Target, a PilZ domain-containing protein from Methylophaga (possibly one domain of it): MSQDYEEKRSFTRMRVETTVRFSVNRNSDITYEGLSRDLSATGLLMQADYAPPLGAELHLEMHTDNERLPPFVADGEVLRVEADPAESGKYLISVALNSTQ

Starting antibody Fv: VH: EVQLQESGPSLVKPSQTLSLTCSVTGDISNSPFWSWIRKFPGNKLEYMGYILNDGDAFYHPSLKSRISITRDTSKNQYYLQLNSVTTEDTATYYCARLNSPYWGQGTSVTVSS VL: DIVLTQSPATLSVTPGDSVSLSCRASQSVDGSLHWYQQKSHESPRLLIKYVSTLESGIPSRFSGSGSGTDFTLSINSVETEDFGMYFCQQSTPSPITFGGGTKLEIK

Predicted complex (target, then binder):
């Protein structure tokens, strides 16, 4: 199978950054927030105040302002975390999205 | 059922390049974070670096000038090159997946004239 | 680099004793702290991931606790197979480091 799922229709690149809510290593008692920077079928780049551990398992939901649309839901693994050079106290987080279908 | 196996020379001369191969089979062979770790005489461990599935590699800063980690995804093999070795590079070398139970058995490498 | 300092360097005990091994980080590792056991001539064995999550197949006499910079591996009623080296490891975003280890040996 090809990796042509890298951009699903719900992954259309919006000019407005979308809120990402996520939990780490299946600890659903704690939810963090980030802002998407780049989203494809296979990967997410987001910005957040929290730096998750490398290799951590994330459960993610992306919500739009339109409450009638279901959230995009995915699981993924943290590949990369870097301090955001443009904003002190922020991190850029690369996540490999699982094909959870 | 996941298996990792290191292979390569057990003896390397100073100033040469150490080259090791990690072969991965089983259910997670396509997972990211394939790493190289070494254990020195005296039971000290060093996390040398790792490679992601997109080919990006990350190295311990003390090794960055002479280390290379690469992969061949068609063979599920991951490679370590360590240039300009000295006797201080004598160690047991392991391949492993980050933060997981999946480790190779290790391969002992001696750097000696 | 985040330095992980393990203490004591050597711990001599009799089977049946309960023990605690310390790992202190030079800065917060935010829950990305893991524990490994390594016996002579074996590869490291993951015991505990993310501070307190016991890896599948590891006996329940092992437990982990801590937060911030101070972490503990506890072994309730040490068994003869538990003797060996113990390492903590952190996986914050850069670089990944190990502690110097604690040797658990028979008294």
């Amino acid at each position: 199978m090809s990796q042509d799922y890298e951009e699903k229709r719900s992954f259309t690149r919006m000019r407005v950054e979308t809120t990402v809510r996520f939990s780490v290593n299946r600890n659903s008692d704690i939810t963090y927030e980030g802002l998407s920077r780049d989203l494809s079928a296979t990967g997410l780049l987001m910005q957040a105040d929290y730096a998750p551990p490398l290799g951590a398992e994330l459960h993610l939901e992306m919500h739009t302002d339109n409450e009638r649309l279901p959230p995009f839901v995915a699981d993924g693994e943290v590949l990369r975390v870097e301090a955001d050079p443009a904003e002190s106290g922020k991190y850029l987080i690369s996540v490999a999205l699982n094909s959870t279908q | 059922e996941v298996q990792l196996q290191e292979s390569g020379p057990s003896l390397v001369k100073p100033s040469q390049t150490l080259s090791l191969t990690c072969s991965v089979t089983g259910d997670i062979s396509n997972s990211p974070f394939w790493s190289w770790i070494r254990k020195f005489p005296g039971n000290k461990l060093e996390y040398m670096g790792y490679i992601l599935n997109d080919g990006d590699a990350f190295y311990h800063p003390s090794l960055k000038s002479r280390i290379s980690i690469t992969r061949d995804t068609s063979k599920n093999q991951y490679y370590l090159q360590l240039n300009s070795v000295t006797t201080e590079d004598t160690a047991t070398y392991y391949c492993a997946r980050l933060n997981s139970p999946y480790w190779g058995q290790g391969t002992s490498v001696t750097v000696s004239s | 680099d985040i330095v992980l300092t393990q203490s004591p360097a050597t711990l001599s005990v009799t089977p049946g004793d309960s023990v605690s091994l310390s790992c202190r980080a030079s800065q917060s590792v935010d829950g990305s702290l893991h524990w490994y056991q390594q016996k002579s001539h074996e590869s490291p064995r993951l015991l505990i991931k993310y501070v307190s999550t016991l890896e599948s197949g590891i006996p329940s006499r092992f437990s982990g606790s801590g937060s911030g910079t101070d972490f503990t591996l506890s072994i309730n009623s040490v068994e003869t197979e538990d003797f060996g080296m113990y390492f903590c490891q952190q996986s914050t975003p850069s670089p990944i480091t190990f502690g110097g280890g604690t040797k658990l040996e028979i008294k």

Residues are numbered sequentially along each chain, with HC and LC marking the antibody's heavy and light chains. Nothing here is measured at the bench: structures and binding effects are all computed predictions.

The site combines a target loop, Y50 to L54, with strands carrying G55 and E77 to R80. At the start, HC F33 lies across target L54, G55, E77, V78 and L79, while HC R97 and HC D56 form salt bridges with target E77 and R80, respectively. Each round modifies the template, the best design so far.

Round 1 pairs HC Y50→D with HC L52→V, and predicted binding is far weaker. In CDR-H2, the tyrosine grazes target L54 and the leucine packs against target L79. The variant has no reliable pose. Shrinking both side chains and adding charge may suit these greasy partners poorly.

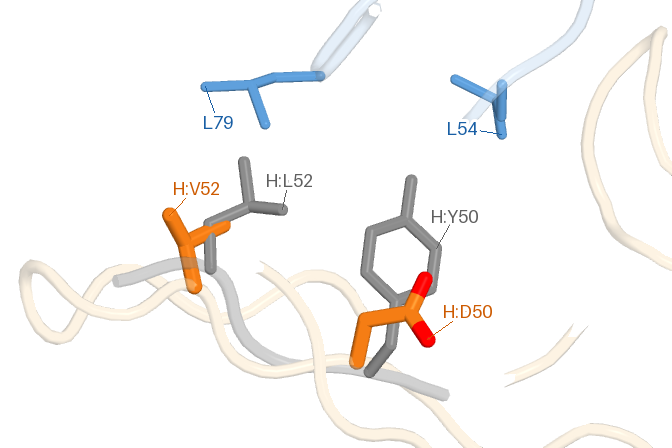
HC Y50→D and L52→V laid onto the template's pose near target L54 and L79, with old side chains gray, new ones orange and target residues blue. The close-ups each come from a single predicted structure, whose polar contacts are dashed; only those that persist from model to model count as bonds in the text.

Round 2 tries LC P93→E, which underperforms badly in silico. This CDR-L3 proline has no consistent target contact, and the variant cannot be placed with confidence, so contacts do not explain the drop.

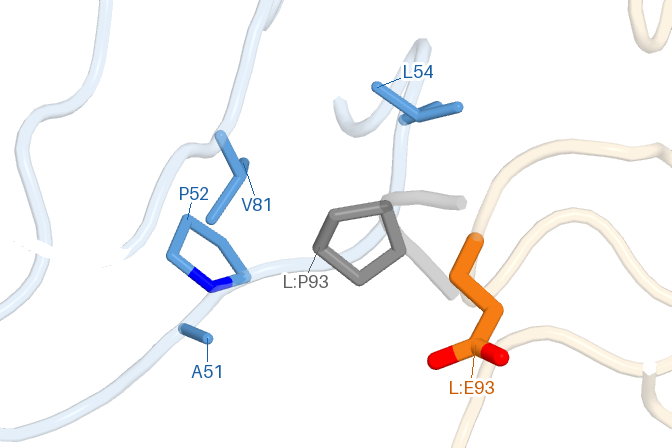
LC P93→E with target A51, P52, L54 and V81.

With HC N99→S in round 3, predicted binding weakens sharply. The CDR-H3 asparagine hydrogen-bonds to the backbone of target L54. The variant's pose is uncertain, but serine may be too short to supply a bond this template relies on.

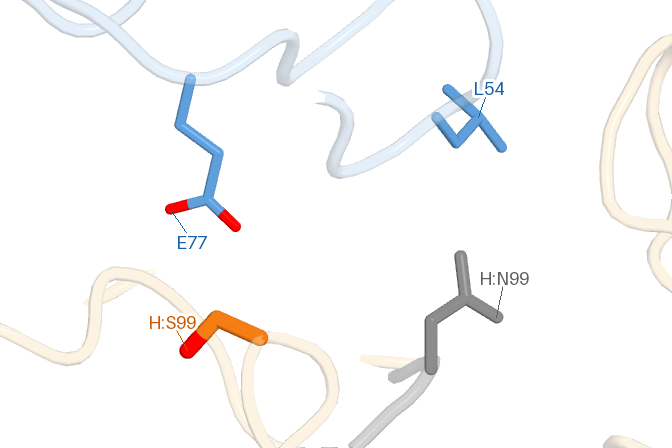
HC N99→S laid onto the template's pose near target L54 and E77.

Round 4 combines HC D56→K, HC N99→L and LC T92→F, and underperforms by a wide margin in silico. No dependable pose emerges. Lysine reverses the charge facing target R80, leucine's side chain cannot hydrogen-bond to target L54, and phenylalanine adds bulk where threonine only brushes that residue. Any of these could contribute.

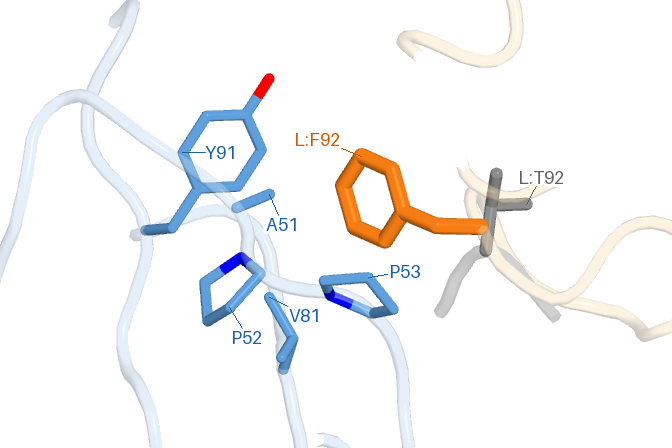
LC T92→F laid onto the template's pose near target A51, P52, P53, V81 and Y91.

Round 5 makes one substitution, HC P32→N, and predicted binding is stronger. The CDR-H1 proline packs against target L79; asparagine keeps that contact and adds a hydrogen bond to target E77. An amide can donate hydrogen bonds where proline cannot, which plausibly explains the gain. Elsewhere, LC T92 bonds to the target L54 backbone and HC F33 loses target V78. This becomes the template.

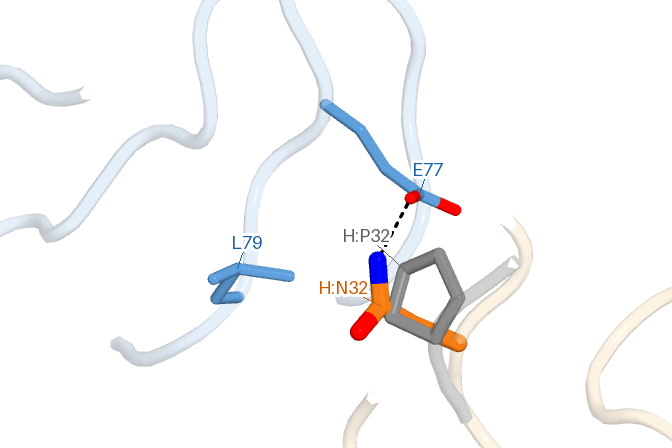
HC P32→N with target E77 and L79.

In round 6, LC S32→A, P93→E and S94→N together outperform the template in silico. Alanine packs against target P53 as serine did, a reasonable nonpolar match for a proline ring. The new glutamate and asparagine come into light contact with target L54.

The surrounding contacts shift too. LC D30 gains a hydrogen bond to target Y50, and LC S91 pairs backbone to backbone with target L54. HC N99 loses its bond there, and LC Y50 leaves target P53 and A56. All three substitutions carry forward with shared credit. LC P93→E fared badly alone, so its effect evidently depends on context.

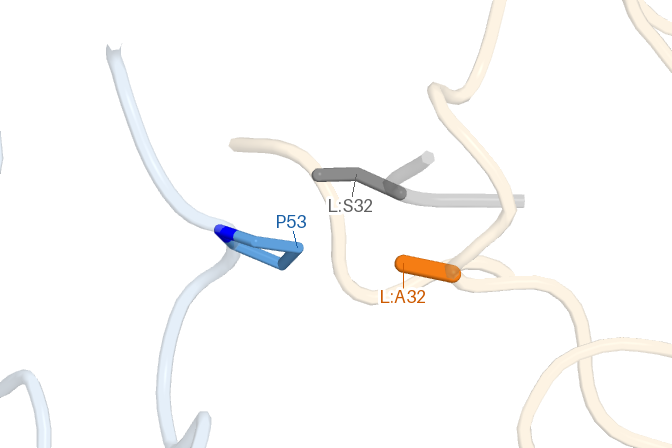
LC S32→A with target P53.

Round 7 tests LC E55→V, and predicted binding is essentially unchanged. Neither side chain at this CDR-L2 position makes steady contact with the target, which fits the neutral result. The template keeps glutamate.

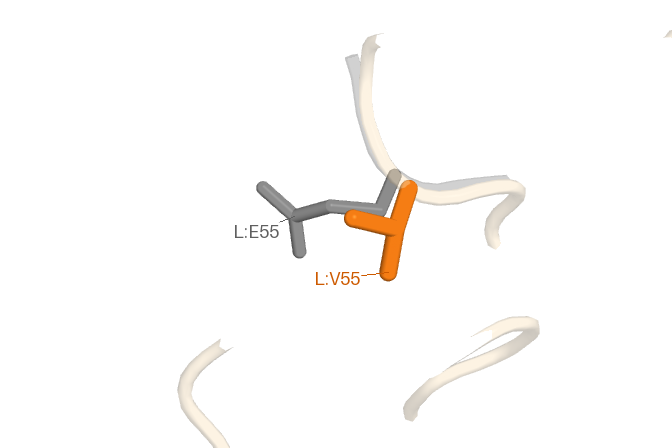
LC E55→V, with no target residue close enough to draw.

Round 8 brings HC Y50→Q, LC T92→G and LC N94→I, and predicted binding is much weaker. Isoleucine packs against target L54, but glutamine and glycine both lose their predecessors' light touch on it. HC F33 also loses that leucine, HC F58 shifts to it from target R80, and LC D30's hydrogen bond disappears. LC K49 ends up near target R26, a possible repulsion between positive charges.

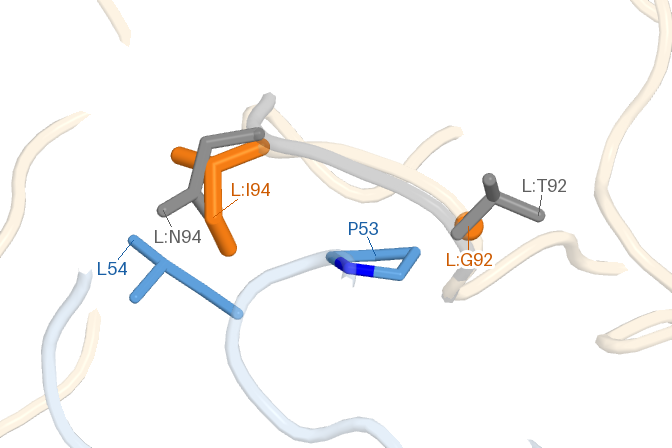
LC T92→G and N94→I near target P53 and L54, with the template laid onto the new pose.

HC L98→I and LC S91→W, in round 9, underperform in silico. Isoleucine gives up leucine's packing on target L54. Tryptophan packs against target L54 and G55, but the backbone bond made by LC S91 is gone, as is HC F33's contact with target L54. The large ring may crowd a spot suited to close backbone approach, though its effect is not isolated.

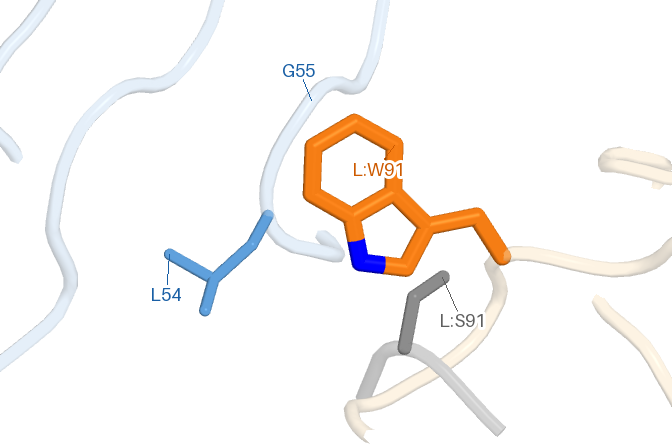
LC S91→W with target L54 and G55.

Round 10 tries HC F33→V alone, giving weaker predicted binding. Phenylalanine spans the patch from target L54 to L79, whereas valine only skims E77 and L79. New hydrogen bonds from HC N30 and HC N99 do not compensate, and LC D30 loses its own. This patch seems to need a broad side chain.

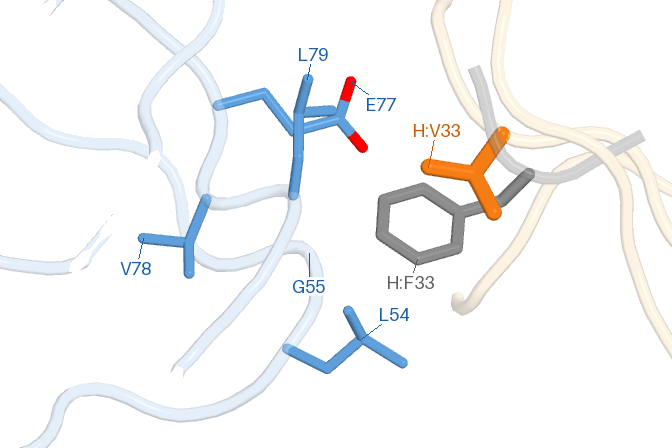
HC F33→V with target L54, G55, E77, V78 and L79.

For round 11, the substitutions are HC N30→L, HC L52→F and LC Y50→G, and the variant falls far below the template in silico. HC N30 has no steady contact to lose, but HC L52 packs against target L79 and R80, and LC Y50 against target N25. One contact gets bulkier and the other loses its side chain. Without a trustworthy pose, the cause stays open.

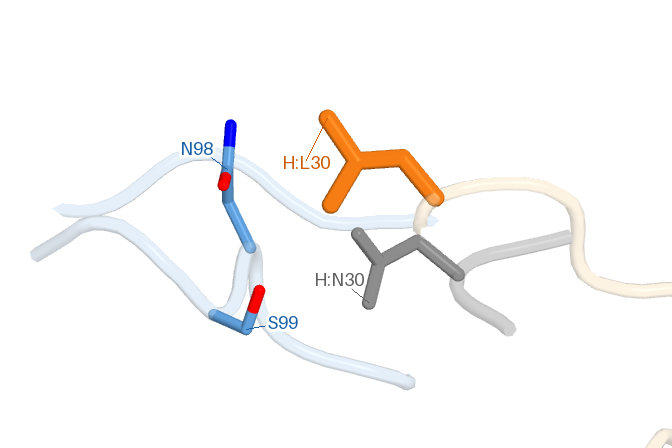
HC N30→L laid onto the template's pose near target N98 and S99.

Round 12 joins HC Y50→V, LC D30→F and LC Y50→H; predicted binding is far weaker. Again the pose is unresolved. Phenylalanine cannot reproduce aspartate's hydrogen bond to target Y50, and both binder tyrosines, beside target L54 and N25, become smaller. Each is a plausible cost.

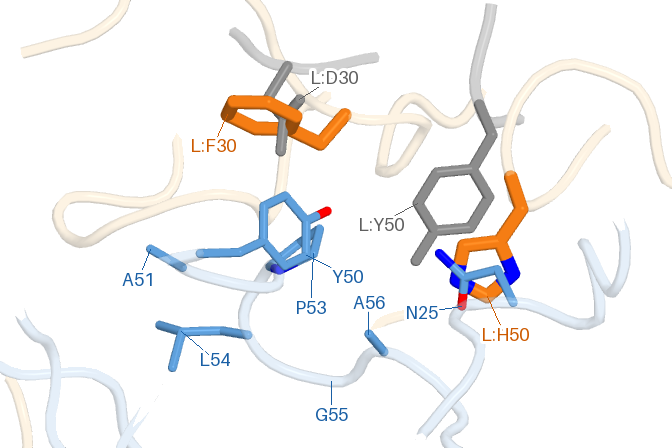
LC Y50→H and D30→F with target N25, Y50, P53 and L54.

In round 13, HC F33→L with LC D30→N underperforms in silico. Leucine holds target E77 and L79 but misses L54, G55 and V78, echoing valine's reduced coverage. Asparagine loses aspartate's bond and packing with target Y50 and merely brushes target P53. Added hydrogen bonds to the target L54 backbone do not make up the difference.

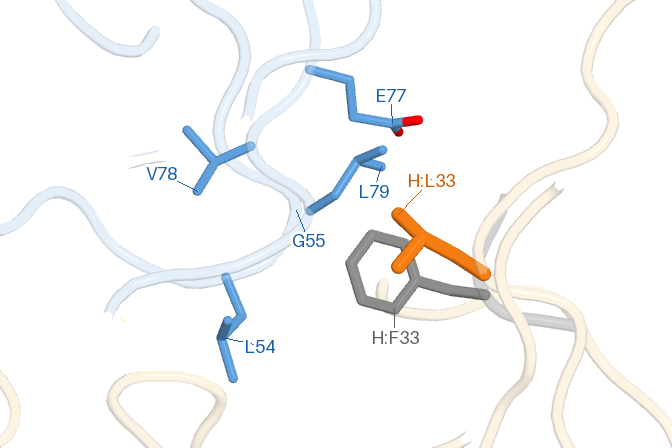
HC F33→L with target L54, G55, E77, V78 and L79.

Round 14 pairs HC I28→T with LC T92→R, and predicted binding strengthens. HC position 28 has no steady target contact either way. In CDR-L3, where threonine only grazed target P53 and L54, arginine packs against target A51 and hydrogen-bonds to its backbone. HC N32 adds a backbone bond to target E77, while HC F58 leaves target R80. Arginine's reach is an appealing explanation, but neither substitution is tested alone. Both enter the template.

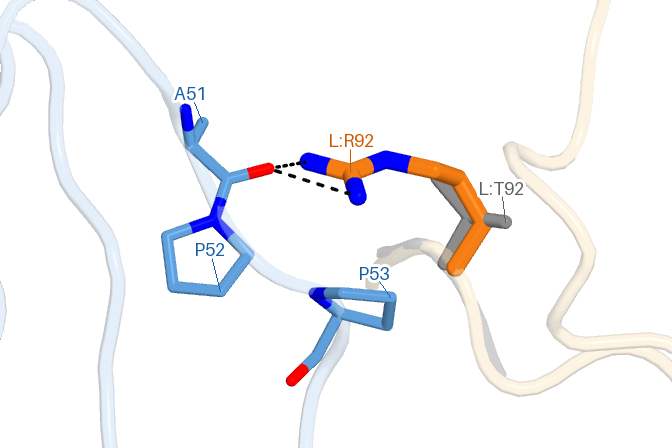
LC T92→R with target A51, P52 and P53.

Round 15 combines HC F33→L with LC A32→V and underperforms heavily in silico. Leucine makes only glancing contact across phenylalanine's patch. Valine still packs against target P53, but LC D30 loses target Y50 and LC S91 loses its backbone pairing. The extra bulk may hold the light chain away, compounding poorer coverage by the heavy chain.

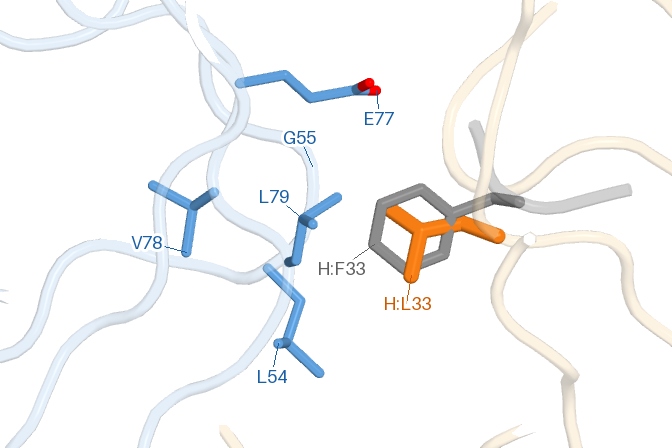
HC F33→L beside target L54, G55, E77, V78 and L79.

With HC N32→R and LC E93→Y in round 16, predicted binding is much weaker. Arginine trades asparagine's hydrogen bonds to target E77 for a salt bridge, keeps target L79 and reaches target A96, L97 and N98. Tyrosine loses glutamate's light contact with target L54. HC F33 and LC N94 also lose that leucine, and LC D30 stops packing on target Y50. The new contacts may come at the expense of the grip on the loop.

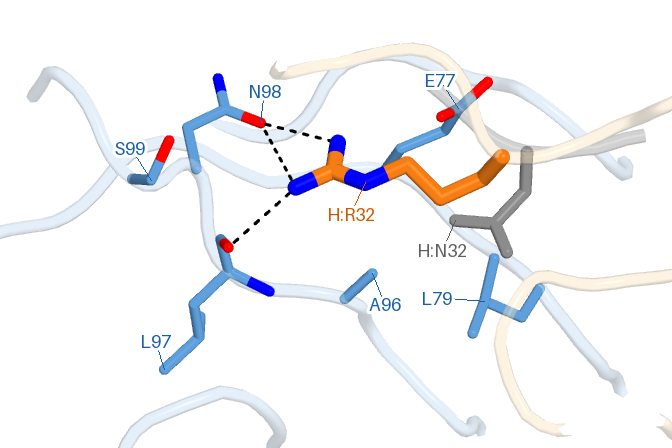
HC N32→R near target E77, L79, A96, L97 and N98, with the template laid onto the new pose.

The best design is the round 14 template, carrying HC I28→T and P32→N plus LC S32→A, T92→R, P93→E and S94→N. It far outperforms the start in silico, with a confidently predicted interface.

Final sequence: VH: EVQLQESGPSLVKPSQTLSLTCSVTGDTSNSNFWSWIRKFPGNKLEYMGYILNDGDAFYHPSLKSRISITRDTSKNQYYLQLNSVTTEDTATYYCARLNSPYWGQGTSVTVSS VL: DIVLTQSPATLSVTPGDSVSLSCRASQSVDGALHWYQQKSHESPRLLIKYVSTLESGIPSRFSGSGSGTDFTLSINSVETEDFGMYFCQQSRENPITFGGGTKLEIK

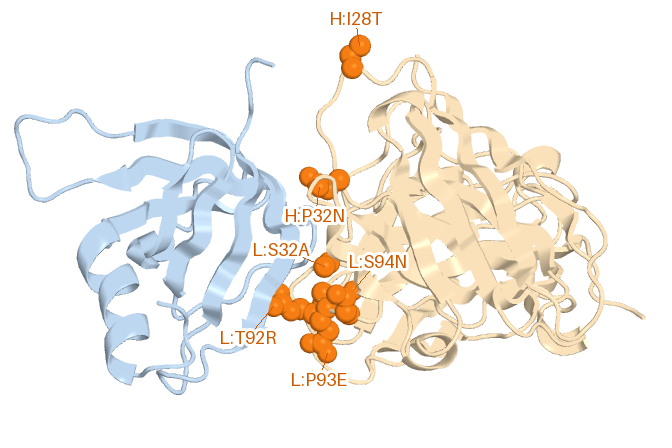
The final complex, with the target pale blue, the binder pale orange and side chains that differ from the start as orange spheres.

The predictions favor a binder that holds the target's strand and loop together. On the strand side, that means a broad aromatic at HC 33, asparagine at HC 32 for target E77, leucine at HC 52 against target L79, and aspartates at HC 54 and 56 for target R80.

On the loop side, the evidence comes mostly from combined substitutions. It favors aspartate at LC 30 for target Y50, small residues at LC 32 and 91 beside target P53 and L54, and arginine at LC 92 reaching the target A51 backbone. LC N94 packs on target L54, and LC Y50 on target N25.

The models argue against shrinking HC F33, replacing either Y50 of the binder, or adding bulk that gains contacts while pulling HC F33 off target L54.